# Designing an antibody Fv against a heavy metal transport/detoxification protein

The target is a bacterial heavy metal transport/detoxification protein: MKFKVKNVNCINCVNLIKNSLQDEYGPIDIDLENKILNVNLQEEQLENFKNEIQDLGFEIVERI

The starting Fv, numbered sequentially along each chain, is: VH: EVQLVQSGRGLVRPGGSLRLSCAASGFTSSSVQESWVRQGPGMGLEWVSTIMIYPNLIYYVDSVKGRFTISRDNSKDTLFLHMTSLRAEDTAVYYCAKLYIDFPRNTYSYSWGQGTLVTVSS VL: DIVMTQSPSTLSASVGDRVTITCRASQSISRKLAWYQQKPGKAPKLLMYKASTLQTGVPSRFSGSGSGTEFTLTISSLQTDDFATYYCQKWQYRGQTFGPGTKVEIK

Computed backbone of the complex, before any changes:
């Protein structure tokens, strides 16, 4: 799944997301220039993933 | 490795104001999160406020919103808690804590200050 | 708002005993859980984070397990230095909510 993300403004933001969430959700790819996050989620994981992104201070704006 | 040194104890009357400080010493990488945690007499730990460095957000526990302000002086790596409209229930030892992450190793380090006693009484 | 609970609130044990402390979150926090040790008059000390990763310098007799809503701290062979109160804490940004604590008393 691909998402547009908000508040992801630097490499430390990217590293924080990866360090916090990859153990549970698998590899996370973030295009910092375009603010696009790619992760291999199942549909039942989507709401939890969005909540965990929000808990880190970031936001999923929309699914692409 | 990182040592946090806090300001000395404070005694204030109800309605008064006080500013706590917490300075890092020694070699430090940048922290990712800085927090205040308090402990009332004979009580457990209560989170008070956090400043997130990335993405630079501030949060408070509801009981202190509008009365307490967390801030940093980045040039001195110093965390502050400005407290106003103090009440008796704010009497506690206030600890600062700073979270450090070694991103390449995915390891976390959480440093705590020695605590500052704040007493709010007549 | 996530509520953290701990059990037991107090336990008594002898040197050499295995002790287990349980922490429960009202909603899943994945593995975002830390354990702290606090001795009277001292700041809390981080023992482990991400539920089971030991902080540098923490003795290997301490271990942690769990994910989601239920977590345990185990001390495999209690030492006199382990007399303390133990807190769990969720690591979420709006609220780093602590459990109420478990006091470990050594007989």
């Amino acid at each position: 799944m691909k998402f547009k993300v908000k508040n992801v403004n630097c490499i430390n933001c990217v590293n924080l997301i990866k360090n916090s969430l990859q153990d549970e959700y698998g590899p996370i790819d973030i295009d910092l220039e375009n603010k696009i996050l790619n992760v291999n989620l199942q549909e039942e994981q989507l709401e939890n993933f969005k909540n965990e992104i929000q808990d880190l201070g970031f936001e999923i704006v929309e699914r692409i | 490795e990182v040592q946090l040194v806090q300001s000395g104890r404070g005694l204030v009357r109800p309605g008064g104001s006080l500013r706590l400080s917490c300075a890092a010493s020694g070699f430090t990488s940048s922290s990712v999160q800085e927090s205040w945690v308090r402990q009332g007499p004979g009580m457990g730990l209560e989170w008070v406020s956090t400043i997130m460095i990335y993405p630079n957000l501030i949060y408070y526990v509801d009981s202190v919103k509008g009365r307490f302000t967390i801030s940093r002086d980045n040039s001195k790596d110093t965390l502050f808690l400005h407290m106003t409209s103090l009440r008796a229930e704010d009497t506690a030892v206030y600890y600062c804590a700073k979270l450090y992450i070694d991103f390449p190793r995915n390891t976390y380090s959480y440093s705590w200050g020695q605590g500052t006693l704040v007493t709010v009484s007549s | 708002d996530i509520v953290m609970t701990q059990s037991p609130s107090t336990l008594s044990a002898s040197v050499g005993d295995r002790v287990t402390i349980t922490c429960r979150a009202s909603q899943s926090i994945s593995r975002k859980l830390a354990w702290y040790q606090q001795k009277p008059g001292k700041a809390p000390k981080l023992l482990m984070y991400k539920a089971s990763t030991l902080q540098t310098g923490v003795p290997s007799r301490f271990s942690g397990s769990g994910s989601g809503t239920e977590f345990t701290l185990t001390i495999s062979s209690l030492q006199t230095d382990d007399f303390a109160t133990y807190y769990c804490q969720k690591w979420q940004y709006r609220g780093q909510t602590f459990g109420p604590g478990t006091k470990v008393e050594i007989k």

All structures and binding effects here are predicted, not measured.

## 1. Heavy Pro55 and Tyr108, light Gln92

Is it bad news for binding to change heavy proline 55 to valine, heavy tyrosine 108 to arginine and light glutamine 92 to lysine?

Prediction: No, it's good news, and this variant becomes the incumbent, the design that later mutations build on.

Heavy Val55 keeps proline's contacts with target Gly57 and Phe58 but leaves Asn7. Heavy Arg108 hydrogen-bonds to target Asn19, which tyrosine only grazed. Light Lys92 loses glutamine's hydrogen bond to target Asp55 but stays against it, where a positive charge may help. Elsewhere, heavy Val32 and Tyr54 reach target Leu16, and light Lys50 gains a salt bridge to target Asp23. No single mutation can be credited.

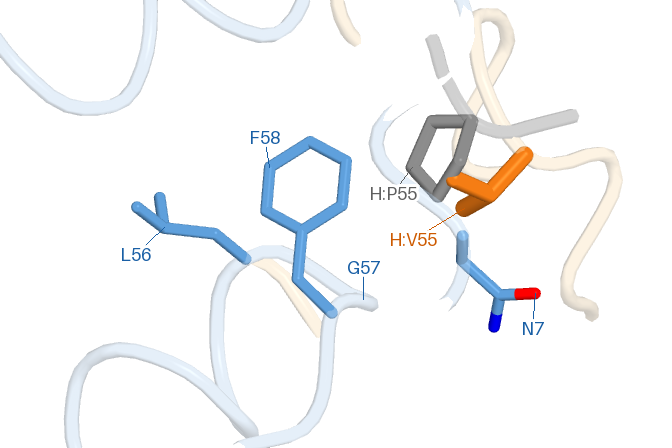
Heavy proline 55 (gray) to valine (orange), with target Asn7, Gly57 and Phe58 (blue). Only one of the repeated predictions is pictured each time, with dashes for its possible hydrogen bonds; some don't hold up in repeat predictions, and the text doesn't count them.

## 2. Heavy Val55 and Phe103

Does changing heavy valine 55 to tyrosine and heavy phenylalanine 103 to serine weaken the interaction?

Prediction: Yes, it weakens it greatly, so the incumbent stays.

The variant cannot be placed reliably on the target. In the incumbent, heavy Phe103 lies across target Asn12, Asn15, Leu16 and Asn19. Serine probably leaves that helical surface uncovered, while tyrosine may crowd valine's site beside target Gly57 and Phe58.

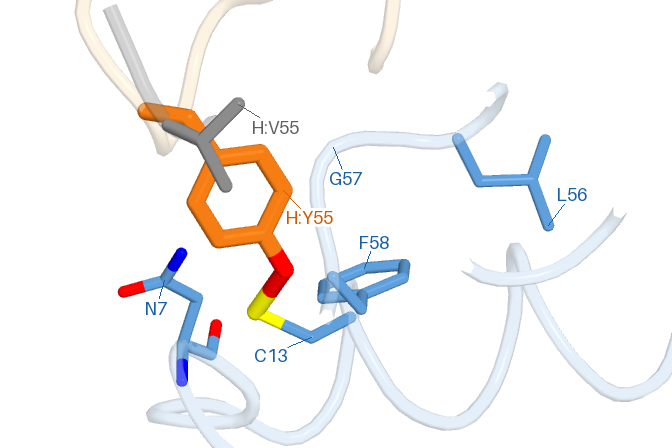
Heavy valine 55 to tyrosine, with target Asn7, Gly57 and Phe58.

## 3. Heavy Tyr54

How would you describe the impact on binding of heavy tyrosine 54 to arginine?

Prediction: Strongly negative, most likely, and the mutation is dropped.

Tyrosine rests against target Asn12, Cys13 and Leu16, and this mutation alone leaves the binding mode uncertain. The partly nonpolar patch plausibly suits a flat ring better than a flexible, charged side chain.

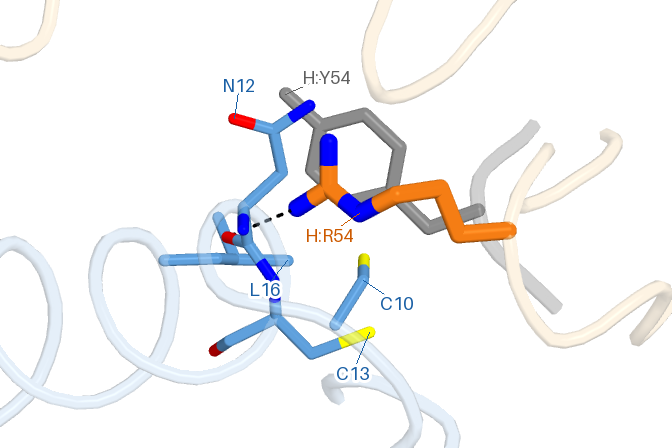
Heavy tyrosine 54 to arginine, with target Cys10, Asn12, Cys13 and Leu16.

## 4. Heavy Ile101, light Lys50 and Tyr93

Does changing heavy isoleucine 101 to serine, light lysine 50 to arginine and light tyrosine 93 to lysine impair binding?

Prediction: Yes, binding is severely impaired, and the incumbent stands.

No dependable complex emerges, so only the old contacts offer clues. Heavy Ile101 just brushes the target, and light Lys50 bonds to target Asp23 and the Asn19 backbone. Light Tyr93 covers target Leu16, Asp55 and Leu56. Putting a charge against those leucines may be costly, though any of the mutations could contribute.

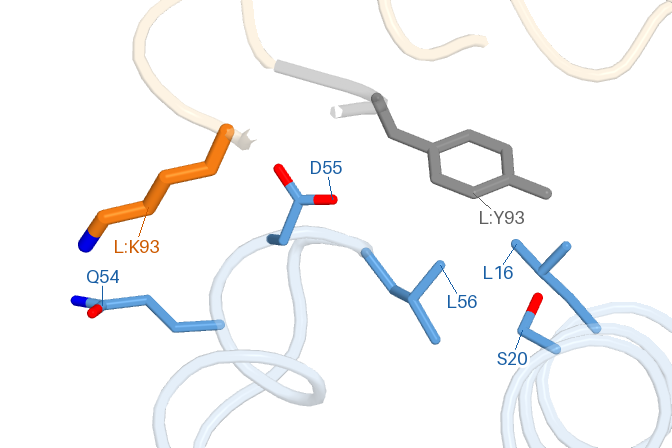
Light tyrosine 93 to lysine, overlaid on the incumbent's pose, with target Leu16, Ser20, Asp55 and Leu56.

## 5. Heavy Tyr54 and Ile101

Is changing heavy tyrosine 54 to tryptophan and heavy isoleucine 101 to valine bad news for binding?

Prediction: Yes, it's very bad news, and neither is kept.

Heavy Trp54 retains target Asn12 and Leu16 but loses Cys13, while heavy Val101 skims only target Asn19. Light Tyr93 also loses target Leu16 and Ser20, and light Arg94 loses its backbone hydrogen bond to target Asp55. The larger ring may shift the whole Fv, but its effect is not isolated.

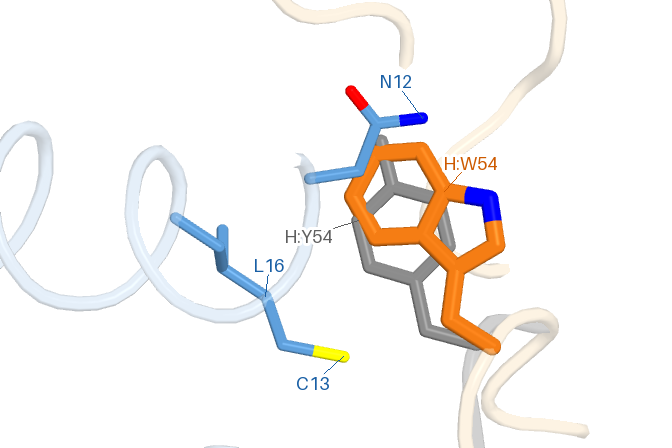
Heavy tyrosine 54 to tryptophan, with target Asn12, Cys13 and Leu16.

## 6. Light Lys92 and Tyr93

Does changing light lysine 92 to asparagine and light tyrosine 93 to phenylalanine weaken the interaction?

Prediction: No, it is essentially unaffected, and the incumbent remains.

Light Asn92 still touches target Asp55. Light Phe93 holds target Asp55 and Leu56 but gives up Leu16 and the hydrogen bond to Ser20. The salt bridge from light Lys50 to target Asp23 also disappears, apparently at little net cost.

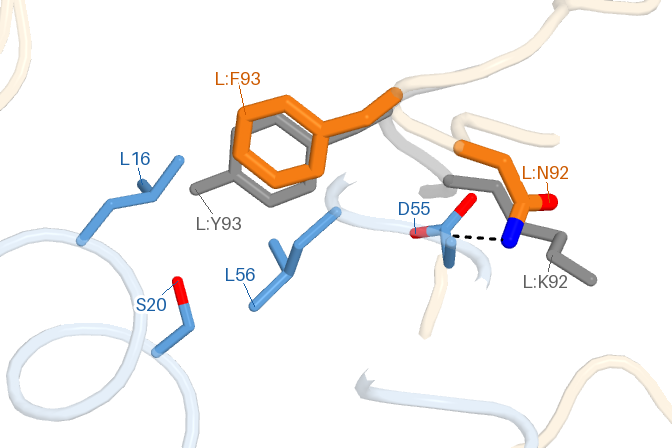
Light lysine 92 to asparagine and tyrosine 93 to phenylalanine, with target Leu16, Ser20, Asp55 and Leu56.

## 7. Light Tyr93

What impact does light tyrosine 93 to phenylalanine have on binding by itself?

Prediction: Negligible, most likely, so tyrosine stays.

Removing the hydroxyl removes the hydrogen bond to target Ser20. The ring still covers target Leu16, Asp55 and Leu56, and the backbone still bonds to Asp55. This suggests that the ring matters more than its hydroxyl.

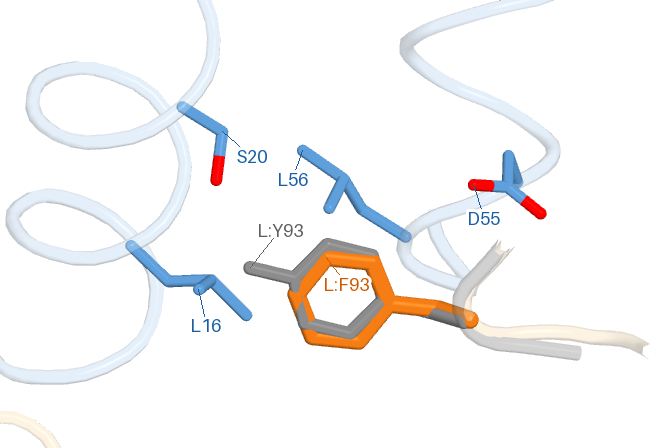
Light tyrosine 93 to phenylalanine, with target Leu16, Ser20, Asp55 and Leu56.

## 8. Heavy Val55 and Arg108, light Lys92

Does changing heavy valine 55 to isoleucine, heavy arginine 108 to tyrosine and light lysine 92 to glutamine impair binding?

Prediction: Yes, binding is impaired, and the variant is set aside.

Each new residue keeps its predecessor's contacts. Light Tyr93 loses its bond to target Ser20, but variant 7 tolerates that, so the contacts explain little. Removing positive charge near an acidic target surface is one possible cause.

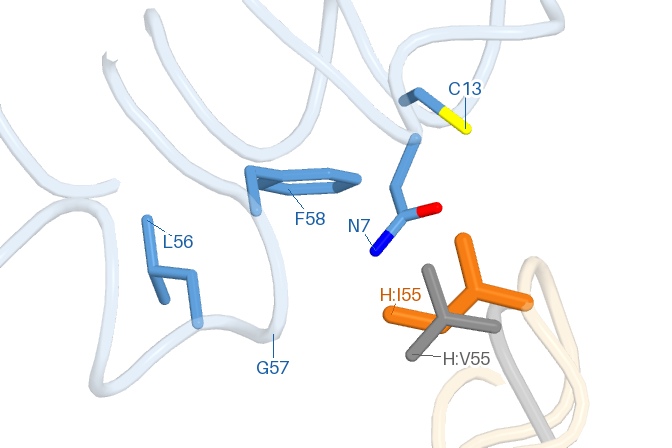
Heavy valine 55 to isoleucine, with target Asn7, Gly57 and Phe58.

## 9. Heavy Val32, light Lys92

Would it be bad news for binding to change heavy valine 32 to methionine and light lysine 92 to asparagine?

Prediction: Yes, it's bad news, and the incumbent holds.

Heavy Met32 still meets target Leu16, but light Asn92 now hardly reaches target Asp55. Light Tyr93 and Arg94 suffer the same losses as in variant 5. Because variant 6 tolerates this asparagine, the longer methionine is the likelier cause.

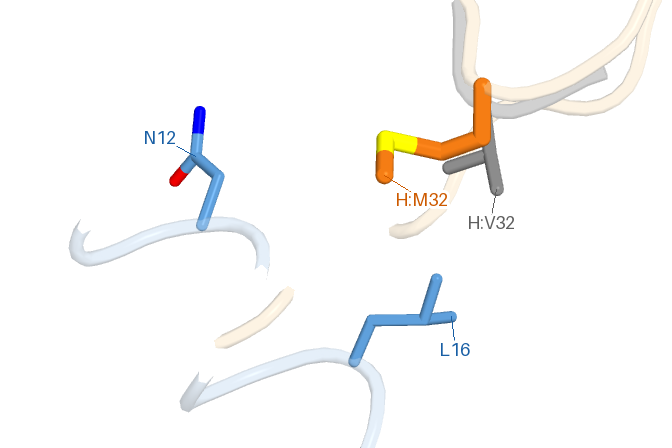
Heavy valine 32 to methionine, with target Asn12 and Leu16.

## 10. Heavy Leu57, light Arg94

Does changing heavy leucine 57 to threonine and light arginine 94 to asparagine weaken the interaction?

Prediction: Yes, it weakens the interaction, and both are discarded.

Threonine only grazes target Gly57, where leucine rested. Asparagine makes no lasting contact, whereas arginine lay against target Asp55 and bonded to it through the backbone. Light Tyr93 also slips off target Leu16 and Ser20. Both replacements may be too short for their sites.

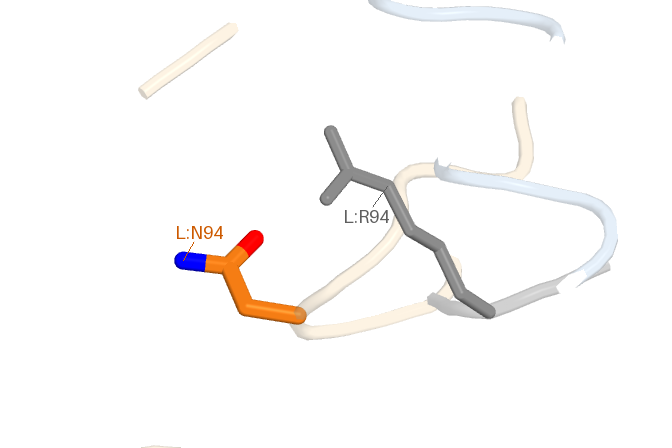
Light arginine 94 to asparagine, with the old binder overlaid on the new pose and no target residue near enough to draw.

## 11. Heavy Tyr54, light Lys92

How would you describe the impact on binding of heavy tyrosine 54 to histidine with light lysine 92 to glutamine?

Prediction: Strongly negative, most likely, leaving the incumbent in place.

Heavy His54 trades target Leu16 for Cys10, and light Gln92 loosens from target Asp55. Heavy Phe103 and light Tyr93 lose target Leu16 too. New contacts, including heavy Val55 with target Asn7, apparently cannot make up for uncovering that leucine.

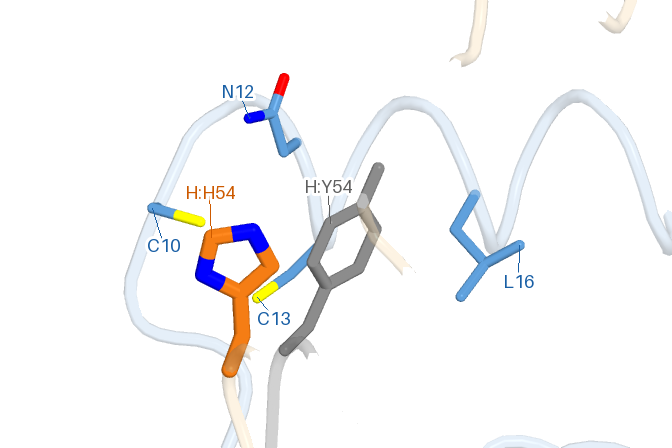
Heavy tyrosine 54 to histidine, with target Cys10, Asn12, Cys13 and Leu16.

## 12. Heavy Ile58

Does heavy isoleucine 58 to threonine impair binding?

Prediction: No, it improves binding, and this variant becomes the incumbent.

Neither residue touches the target consistently, so contacts do not explain the gain. Threonine might influence the shape of the loop carrying heavy Tyr54 and Val55.

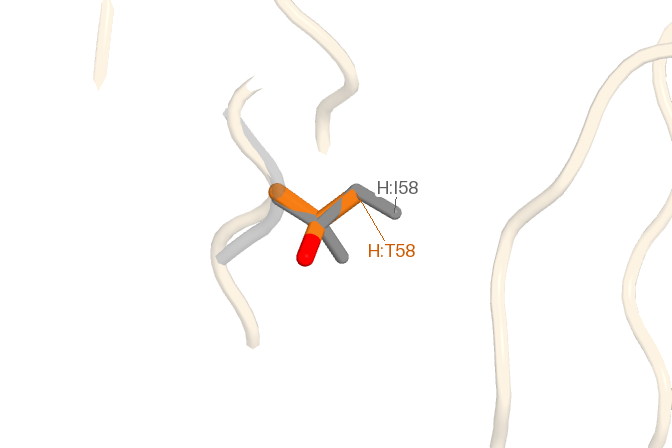
Heavy isoleucine 58 to threonine, with no target residue near enough to draw.

## 13. Heavy Tyr54, light Lys32 and Tyr93

Is it bad news for binding to change heavy tyrosine 54 to histidine, light lysine 32 to arginine and light tyrosine 93 to phenylalanine?

Prediction: Yes, it's very bad news, and none is carried forward.

Light Arg32 preserves the salt bridge to target Glu52, and light Phe93 behaves as in variant 7. Heavy His54 leaves target Asn12 but gains Phe58 and a hydrogen bond to the Leu56 backbone. These contacts hardly explain the drop, although the earlier replacements of heavy Tyr54 make histidine the main suspect.

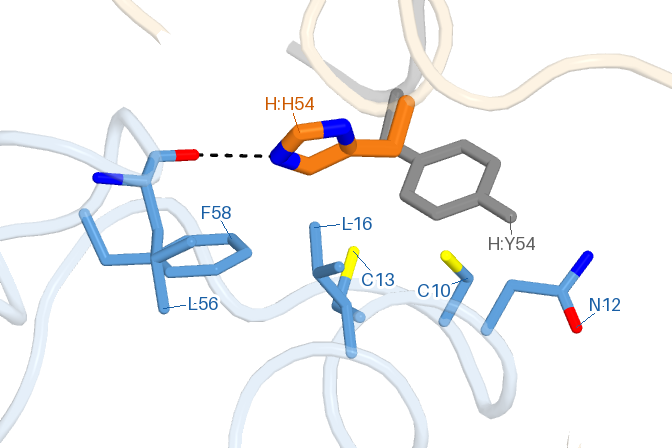
Heavy tyrosine 54 to histidine, with target Asn12, Cys13, Leu16, Leu56 and Phe58.

## 14. Heavy Leu57

Does heavy leucine 57 to lysine weaken the interaction?

Prediction: No, it is essentially unaffected, and leucine stays.

Lysine keeps the contact with target Gly57 and adds a hydrogen bond to its backbone. That bond may merely replace one with water, bringing little net benefit.

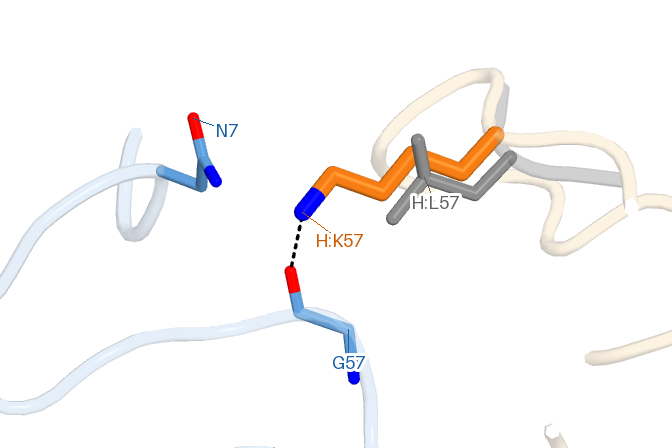
Heavy leucine 57 to lysine, with target Asn7 and Gly57.

## 15. Heavy Tyr59, light Ser30

What is the impact on binding of heavy tyrosine 59 to serine with light serine 30 to tyrosine?

Prediction: Positive, most likely, and both mutations join the incumbent.

Heavy Ser59 gives up only a faint contact with target Gly57. Where light Ser30 scarcely reached target Glu24, tyrosine lies against Asp23 and Glu24 and hydrogen-bonds to the Asp23 backbone. Light Lys32 gains a salt bridge to target Glu24, and light Arg94 bonds to the backbone of target Gln54. The broader light-chain footprint plausibly helps, though neither mutation is tested alone.

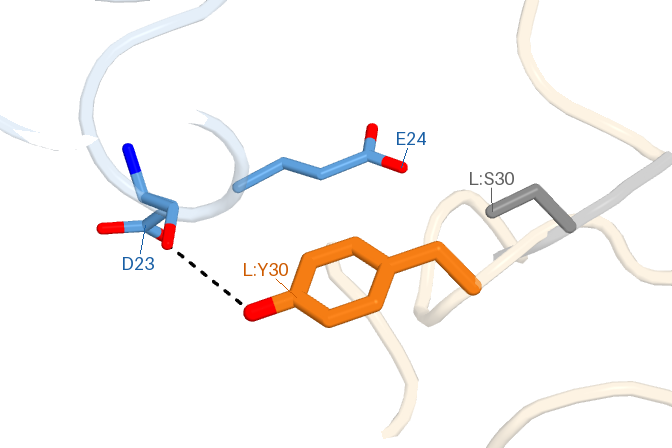
Light serine 30 to tyrosine, with target Asp23 and Glu24.

## What this target wants

Variant 15 is the best overall and is predicted to bind far better than the starting Fv. It combines the mutations of variants 1, 12 and 15: VH: EVQLVQSGRGLVRPGGSLRLSCAASGFTSSSVQESWVRQGPGMGLEWVSTIMIYVNLTSYVDSVKGRFTISRDNSKDTLFLHMTSLRAEDTAVYYCAKLYIDFPRNTRSYSWGQGTLVTVSS VL: DIVMTQSPSTLSASVGDRVTITCRASQSIYRKLAWYQQKPGKAPKLLMYKASTLQTGVPSRFSGSGSGTEFTLTISSLQTDDFATYYCQKWKYRGQTFGPGTKVEIK

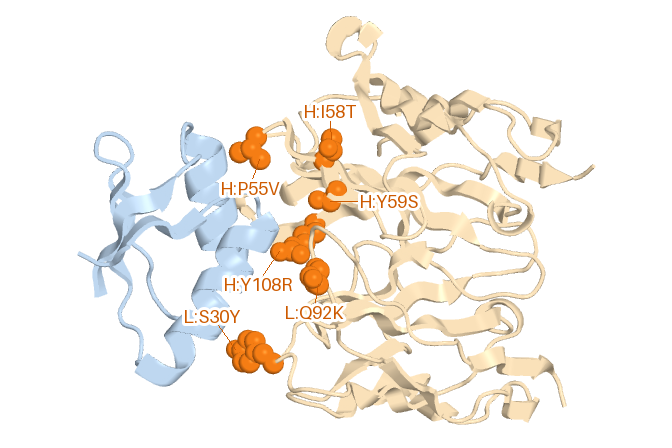
The final complex, with the target pale blue, the binder pale orange and side chains that differ from the start as orange spheres.

The predictions favor aromatic rings around target Leu16, supplied by heavy Tyr54, heavy Phe103 and light Tyr93, where phenylalanine also serves. Nonpolar side chains complete this core: heavy Val32 on target Leu16, heavy Met52 on target Leu56, and heavy Val55 on target Gly57 and Phe58. Leucine or lysine suits heavy position 57.

Around the core, they favor hydrogen bonds from heavy Asn106 and Arg108 to target Asn19, and positive light-chain residues (Lys32, Lys50, Lys92 and Arg94) facing target Asp23, Glu24, Glu52 and Asp55. Light Tyr30 extends this edge, and heavy Thr58 appears to help indirectly.

Above all, the predictions disfavor replacing heavy Tyr54, even with another ring. With less certainty, because these mutations come in combinations, they also discourage shrinking heavy Phe103 or light Arg94, enlarging heavy Val32 or Val55, and placing a charge at light position 93.